Target, the divalent-cation tolerance protein CutA from bacteria: MLVVSCTVPSVEVAQAISRVVVMEGLCACVNQIPNVVSYYVYEGEFCEDEELLLLMKTSEQNYQALEARLKELHPYDVPEIIASPITEGSPEYLSWMKSTLK

Starting binder, an 80-residue minibinder: GKSALEKAFDDFFEKNKKSVRRSRKKYRKLFEEVLAETGGDIDRAIEYFERLIERRKRQGSQDWVVIFATKMIKELRERQ

Predicted starting complex, target first:
């Protein structure tokens, strides 16, 4: 099981992505965290942007389909899409995830 | 830009410069498709964007394409 982190530029994008990936069974759950400030250098310019962070819970089996779907739905040329393994989790919650995912 | 459609897109980019900074290639690619399909005609471009919005909403999607198309229709209607 994976937690996939993806930042988005607005609530509208966050909602659109979250509805689609949950309804299509690509993610069991998506958390939306507002008021994230992102610092980075892009094309030689220091940037400070307000974003939202999506934490998406999914399976290794669904990761490639999820990544492809995110790239379609996301406005960025190169969106932040990174995955971390869930090394520990409550058995009841992990079982629920497995039952919901396609 | 030479056409009114191209000028509207340039204005969209200037008005939204910060928010589109990481999306330039995707917006330009979609705009170039609209320009090719409509020949730069404002009325045809509005119709194209309206159809695009309708198709995406039938699929249950309100993604970045819908947001872009909505903003472009607003810009184009100011030029009619």
């Amino acid at each position: 099981m994976l937690v996939v982190s993806c930042t988005v530029p607005s609530v509208e994008v966050a909602q659109a992505i979250s509805r689609v990936v949950v309804m299509e069974g690509l993610c069991a759950c998506v958390n939306q965290i507002p008021n994230v400030v992102s610092y980075y250098v892009y094309e030689g310019e220091f940037c400070e942007d307000e974003e939202l962070l999506l934490l998406m819970k999914t399976s290794e089996q669904n990761y490639q389909a999820l990544e492809a779907r995110l790239k379609e739905l996301h406005p960025y040329d190169v969106p932040e899409i990174i995955a971390s393994p869930i090394t520990e989790g409550s058995p009841e919650y992990l079982s629920w995830m497995k039952s919901t995912l396609k | 830009g030479k056409s009114a459609l191209e000028k509207a897109f340039d204005d969209f980019f200037e008005k939204n410069k910060k928010s589109v900074r990481r999306s330039r290639k995707k917006y330009r690619k979609l705009f170039e498709e609209v320009l090719a399909e409509t020949g730069g005609d404002i009325d045809r471009a509005i119709e194209y964007f309206e159809r695009l919005i309708e198709r995406r909403k039938r699929q249950g999607s309100q993604d970045w394409v819908v947001i872009f198309a909505t903003k472009m229709i607003k810009e184009l209607r100011e030029r009619q």

The site centers on a target loop running from His74 to Pro79, bordered by strands carrying Tyr40, Tyr42 and Asp49 and by helices carrying Glu12, Val13 and Lys71 to Leu73. The binder meets it with Arg21 to Lys26 of helix 2 and Trp64 of helix 4. All structures and binding effects described here are computed predictions, not measurements. Each candidate is built on, and compared with, the best design so far, called the parent.

The R22H/Y27A/Q62K variant's predicted affinity for the target decreases. In the parent, binder Arg22 packs against target Tyr40 and Tyr76 and forms a salt bridge with Glu51, whereas binder Tyr27 and Gln62 only graze the site. The variant has no reliable modelled pose. Loss of the long, charged arginine is a plausible cause, but is not isolated here.

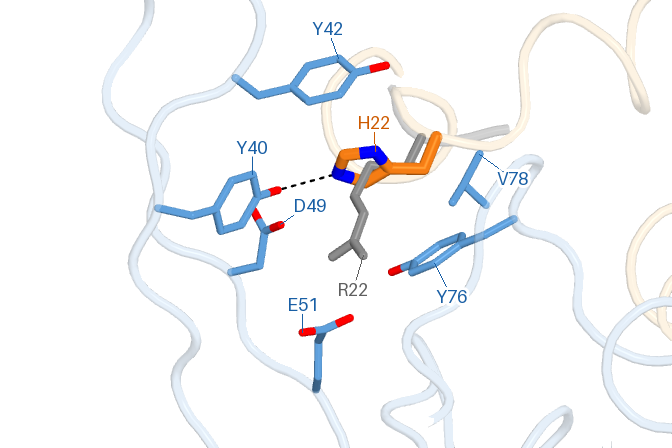
R22H near target Tyr40, Glu51 and Tyr76, with the old side chain gray, the new one orange and target residues blue. These views use one predicted model apiece and draw its polar contacts as dashes; the description keeps to bonds found in a majority of the models.

The computed verdict on I67V is essentially unchanged binding. Binder Ile67, in helix 4, brushes target Glu12 and Val13, and the shorter valine keeps no steady contact. Packing on target Tyr42 passes from binder Arg21 to Arg22. The isoleucine's light touch appears to contribute little, and the parent is retained.

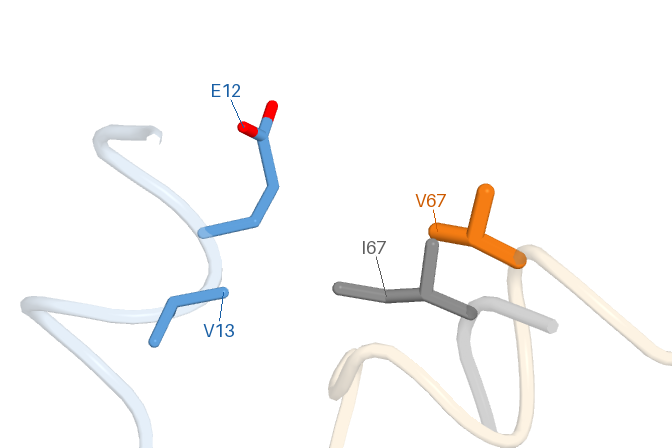
I67V beside target Glu12 and Val13.

K18R/K26M/W64F likely makes the binder looser than the parent. Binder Lys26 hydrogen-bonds to the backbone of target Lys71, His74 and Tyr76, and binder Trp64 to that of Glu72 and His74, while Lys18 is peripheral. Methionine and phenylalanine supply bulk but no side-chain hydrogen-bond donor. Either loss could explain why the model finds no dependable pose.

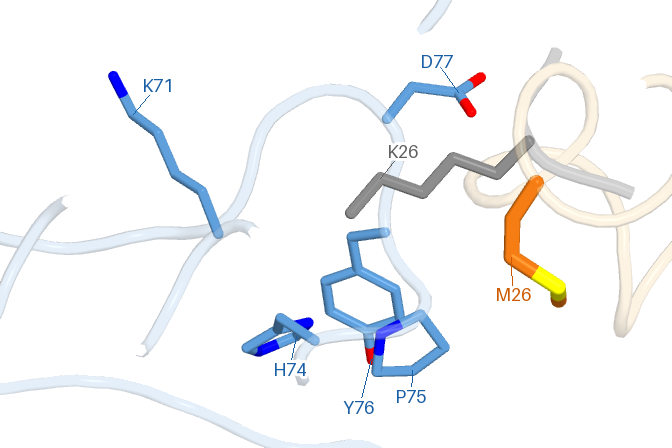
K26M among target Lys71, His74, Pro75, Tyr76 and Asp77.

With R22N, predicted affinity falls. Asparagine is polar but short and neutral, so it probably can neither lie along target Tyr40 and Tyr76 nor replace the salt bridge to Glu51. The complex is no longer placed with confidence, and this time position 22 alone is responsible.

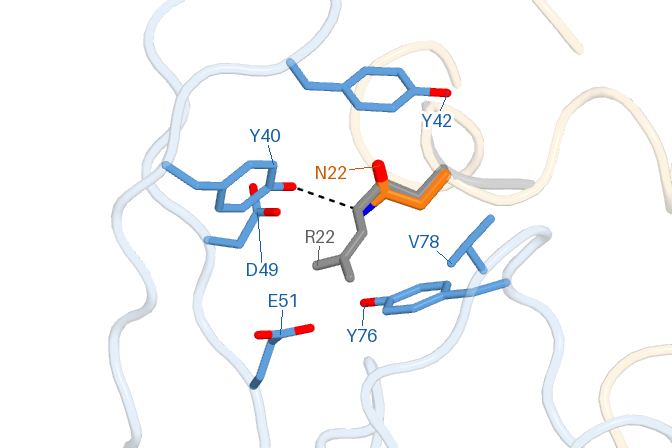
R22N near target Tyr40, Tyr42, Glu51 and Tyr76.

The modelled verdict on R22Y/K25R/S61E is greatly reduced binding. Tyrosine offers a ring to the target's tyrosines but gives up the charge of binder Arg22. Binder Lys25 rests on target Asp77 and bonds to it through the backbone, and loop residue Ser61 skims target Leu73. No trustworthy pose emerges, so the three effects cannot be separated.

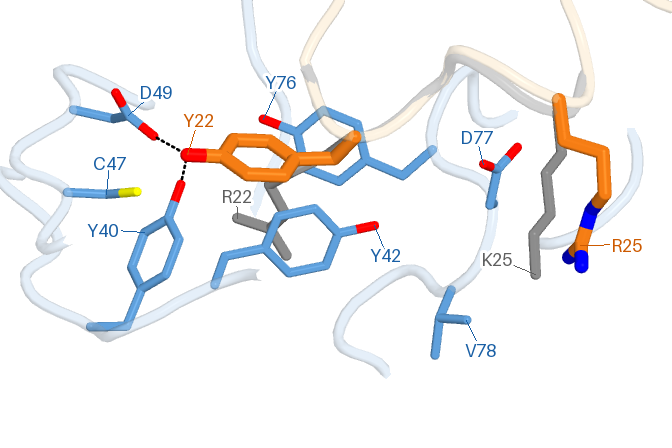
R22Y and K25R near target Tyr40, Tyr42, Tyr76 and Asp77.

S23A/R24H/K26M is expected to make the binder much looser. In the parent, binder Ser23 hydrogen-bonds to the backbone of target Pro75, and binder Arg24 pairs with target Glu43. The candidate removes that hydroxyl and that dependable charge, along with the Lys26 amine. Their combined loss may be why it has no settled pose.

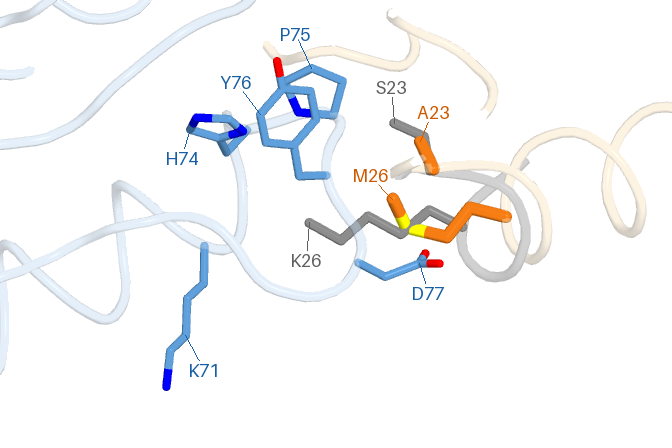
K26M and S23A beside target Lys71 and His74 to Asp77.

The K18Y/R21N/D63W variant's computed affinity drops sharply. Binder Arg21 hydrogen-bonds to target Tyr40, packs on Tyr42 and Cys47, and forms a salt bridge with Asp49, a span that asparagine is unlikely to cover. The other substitutions put large rings at positions that had only glancing contact. Without a reliable pose, lost contacts and crowding both remain possible causes.

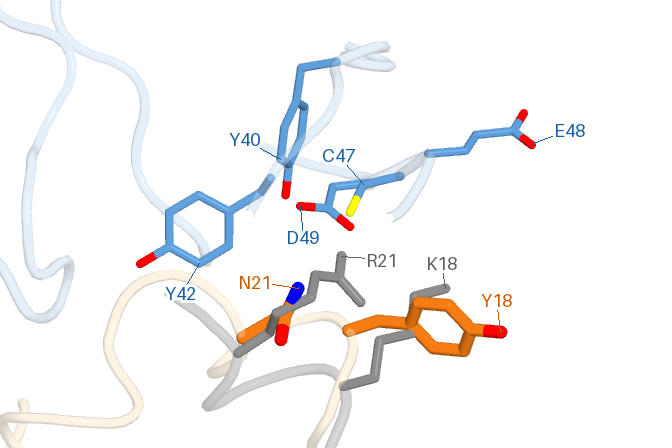
R21N and K18Y near target Tyr40, Tyr42, Cys47 and Asp49.

The predicted verdict on K26Y is far weaker binding. Binder Lys26 lies along target Pro75 and Tyr76 and reaches the backbone where the target's helix ends, a place where exposed carbonyls typically favor a positive charge. A rigid, neutral tyrosine presumably cannot reproduce this arrangement, and the single substitution leaves the binding mode uncertain.

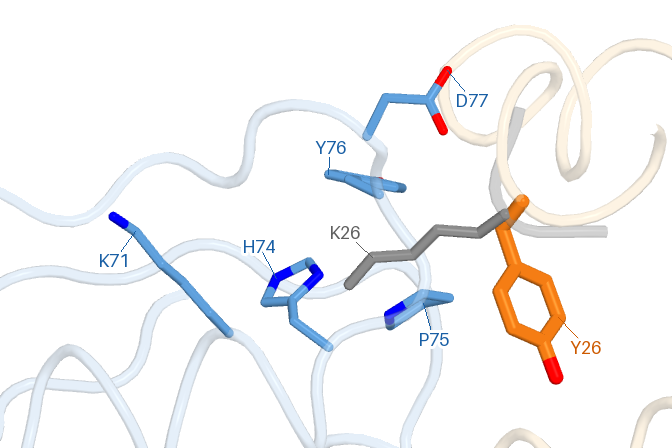
K26Y among target Lys71, His74, Pro75, Tyr76 and Asp77.

R22W/S23W/R24K likely loosens binding considerably. Tryptophans replace both the binder arginine that lies against the target's tyrosines and the small serine next to target Pro75, while lysine preserves the charge facing target Glu43. The model yields no convincing pose. Crowding against the target loop is a reasonable but unconfirmed explanation.

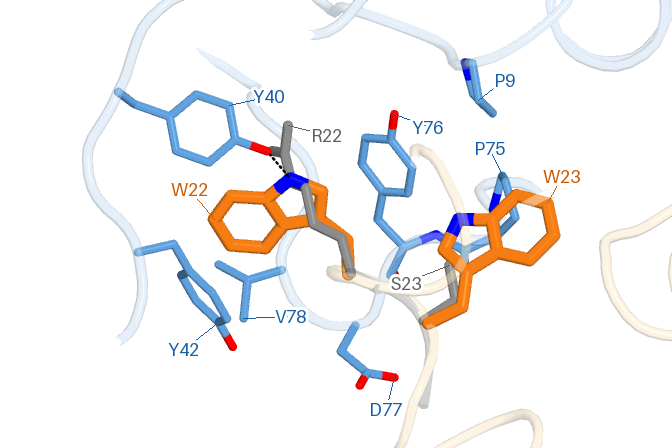
R22W and S23W near target Tyr40, Tyr42, Pro75 and Tyr76.

The S23G variant's predicted affinity increases. Glycine gives up the serine's hydrogen bond to target Pro75 and only lightly touches Pro75 to Asp77. Elsewhere, binder Arg22 gains packing on target Tyr42, binder Tyr27 on target Pro75, and binder Ile67 on target Glu12, although binder Arg21 loses its contacts with target Tyr40 and Tyr42. Removing the side chain may let the helix seat better against the loop. This candidate becomes the parent.

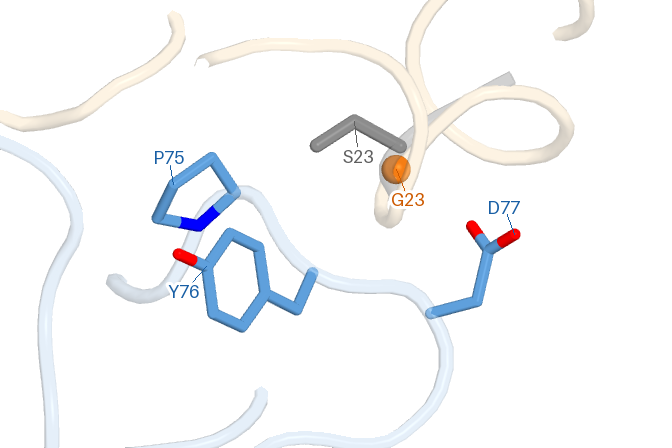
S23G beside target Pro75, Tyr76 and Asp77.

The computed verdict on K26G is severely reduced binding. In the new parent, binder Lys26 still hydrogen-bonds to the backbone of target Lys71 and His74 and packs on Tyr76. Glycine could keep only the main-chain bond to target Asp77, and no firm pose is found. As with tyrosine, the result points to a need for the lysine side chain.

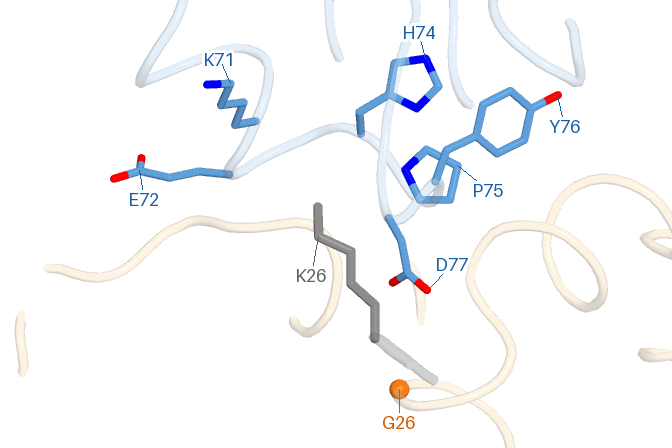
K26G near target Lys71, His74, Tyr76 and Asp77.

K18R/G23T/R24K is expected to bind far more loosely than the parent. The changes at binder positions 18 and 24 conserve charge near target Asp49 and Glu43, respectively, while threonine puts a branched side chain next to target Pro75 to Asp77. The pose becomes unreliable. This fits a shortage of room at position 23, although the other substitutions may contribute.

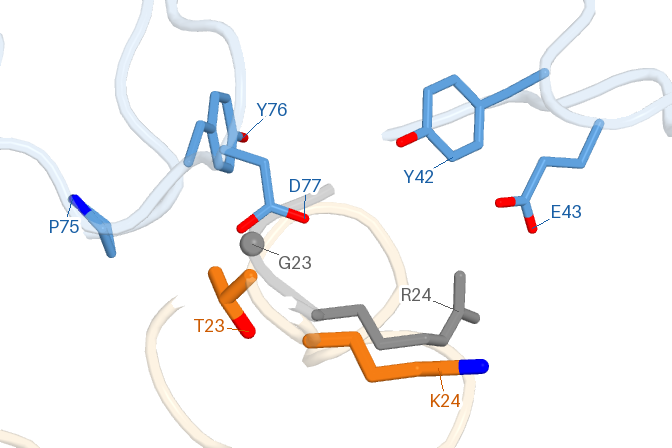
G23T and R24K near target Glu43, Pro75, Tyr76 and Asp77.

Modelled affinity rises with K18Q/S19E/S61N. All three binder positions previously made only marginal contact. Gln18 now packs on target Asp49 and hydrogen-bonds to Tyr76 and the backbone of Glu50, Glu19 packs on target Pro9 and Pro75, and Asn61 hydrogen-bonds to target Arg69. Binder Arg21 recovers its contacts with target Tyr40 and Tyr42, and binder Arg22 gains a hydrogen bond to Tyr40. The polar side chains appear to extend the interface, though none can be credited alone. All three are carried forward.

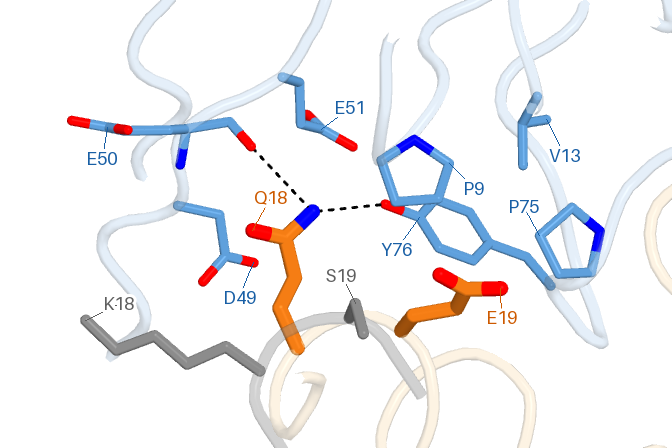
K18Q and S19E near target Pro9, Asp49, Glu50, Pro75 and Tyr76.

The predicted verdict on D11A/Q62Y/R79L is improved binding. Binder positions 11, in helix 1, and 79, in helix 4, have no steady target contact before or after. Binder Tyr62 grazes target Ala16 and Val20, as the glutamine did, and binder Arg21 loses its packing on target Tyr42. The contacts do not explain the gain. This candidate becomes the parent.

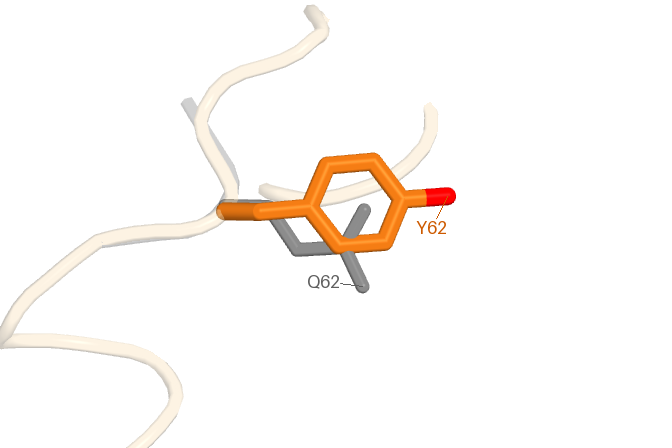
Q62Y, with no target residue close enough to be drawn.

Q18R/E19S/K25D likely makes the binder much looser. Binder Arg18 loses the glutamine's hydrogen bond to target Tyr76 and only brushes Asp49, and Ser19 gives up the packing on target Pro9 and Pro75. Binder Asp25 keeps the backbone bond to target Asp77 but brings a like charge close to it. Binder Arg22 regains its salt bridge to target Glu51, which it lacks in this parent, but loses hydrogen bonds to Tyr40 and Val78. Repulsion and lost contacts probably both matter, and the parent stands.

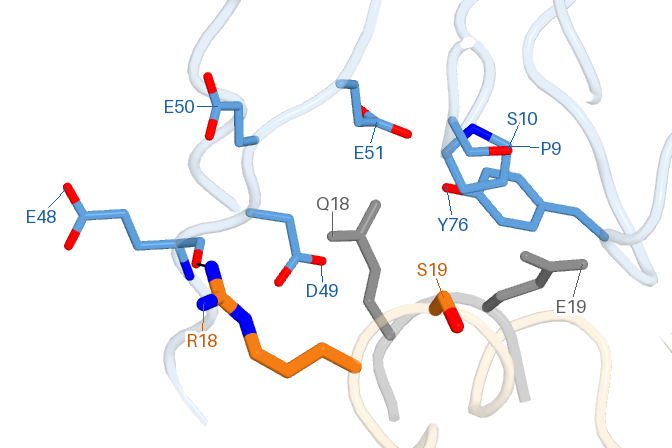
Q18R and E19S near target Pro9, Asp49, Glu50 and Tyr76.

When I67V is applied to this parent, predicted affinity is about the same. Binder Ile67 now packs on target Glu12 and Val13, and valine keeps only Glu12. Binder Lys71 gains a salt bridge to target Glu12, while binder Trp64 loses its hydrogen bond to the backbone of target Glu72. These changes may offset each other, and isoleucine is kept.

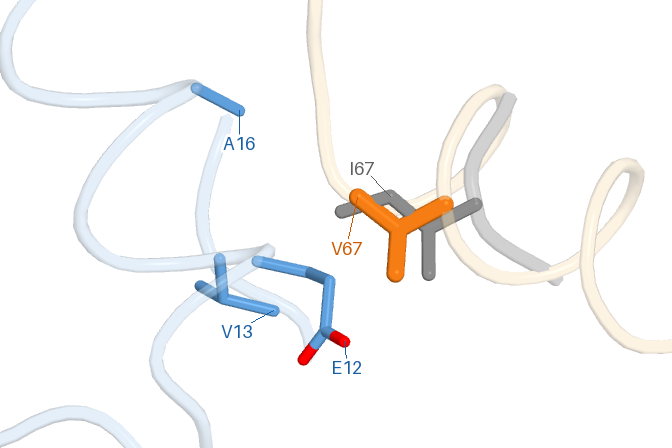
I67V beside target Glu12, Val13 and Ala16.

The best design overall carries D11A/K18Q/S19E/S23G/S61N/Q62Y/R79L. It is predicted to bind far better than the starting design, with a confidently modelled interface.

Its sequence is: GKSALEKAFDAFFEKNKQEVRRGRKKYRKLFEEVLAETGGDIDRAIEYFERLIERRKRQGNYDWVVIFATKMIKELRELQ

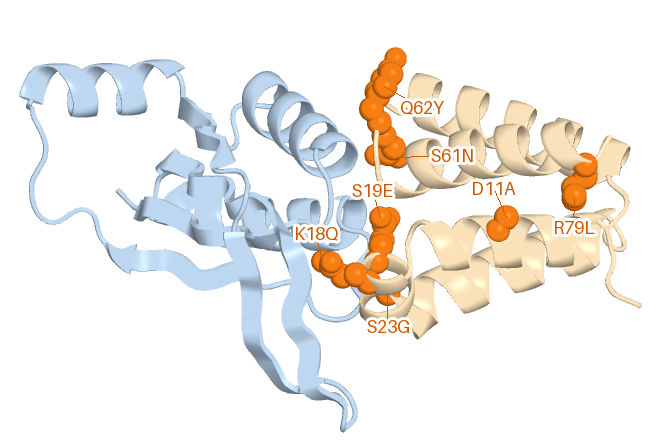
The whole final complex, with the target pale blue, the binder pale orange and side chains that differ from the start as orange spheres.

For this target, the predictions favor long, basic side chains on helix 2, with the clearest evidence at binder positions 22 and 26. Arg22 lies against target Tyr40, Tyr42 and Tyr76, and Lys26 hydrogen-bonds to the backbone of target Lys71, His74 and Tyr76. Position 23 does best as glycine, probably because space is tight. Binder Arg21 and Arg24 pair with target Asp49 and Glu43, binder Lys25 rests on target Asp77, and binder Trp64 combines packing on target Leu73 to Pro75 with hydrogen bonding. These four are worth keeping, although they were only changed alongside other residues.

At the edges, the predictions favor Gln18, Glu19 and Asn61 as a set of polar binder residues that reach target Tyr76, Pro75 and Arg69, respectively. Binder position 67 accepts isoleucine or valine, and the benefit of Ala11, Tyr62 and Leu79 together remains unexplained. The predictions argue against short, neutral or aromatic replacements at 22 and 26 and, less directly, against added bulk at 23 and an acidic residue at 25, next to target Asp77.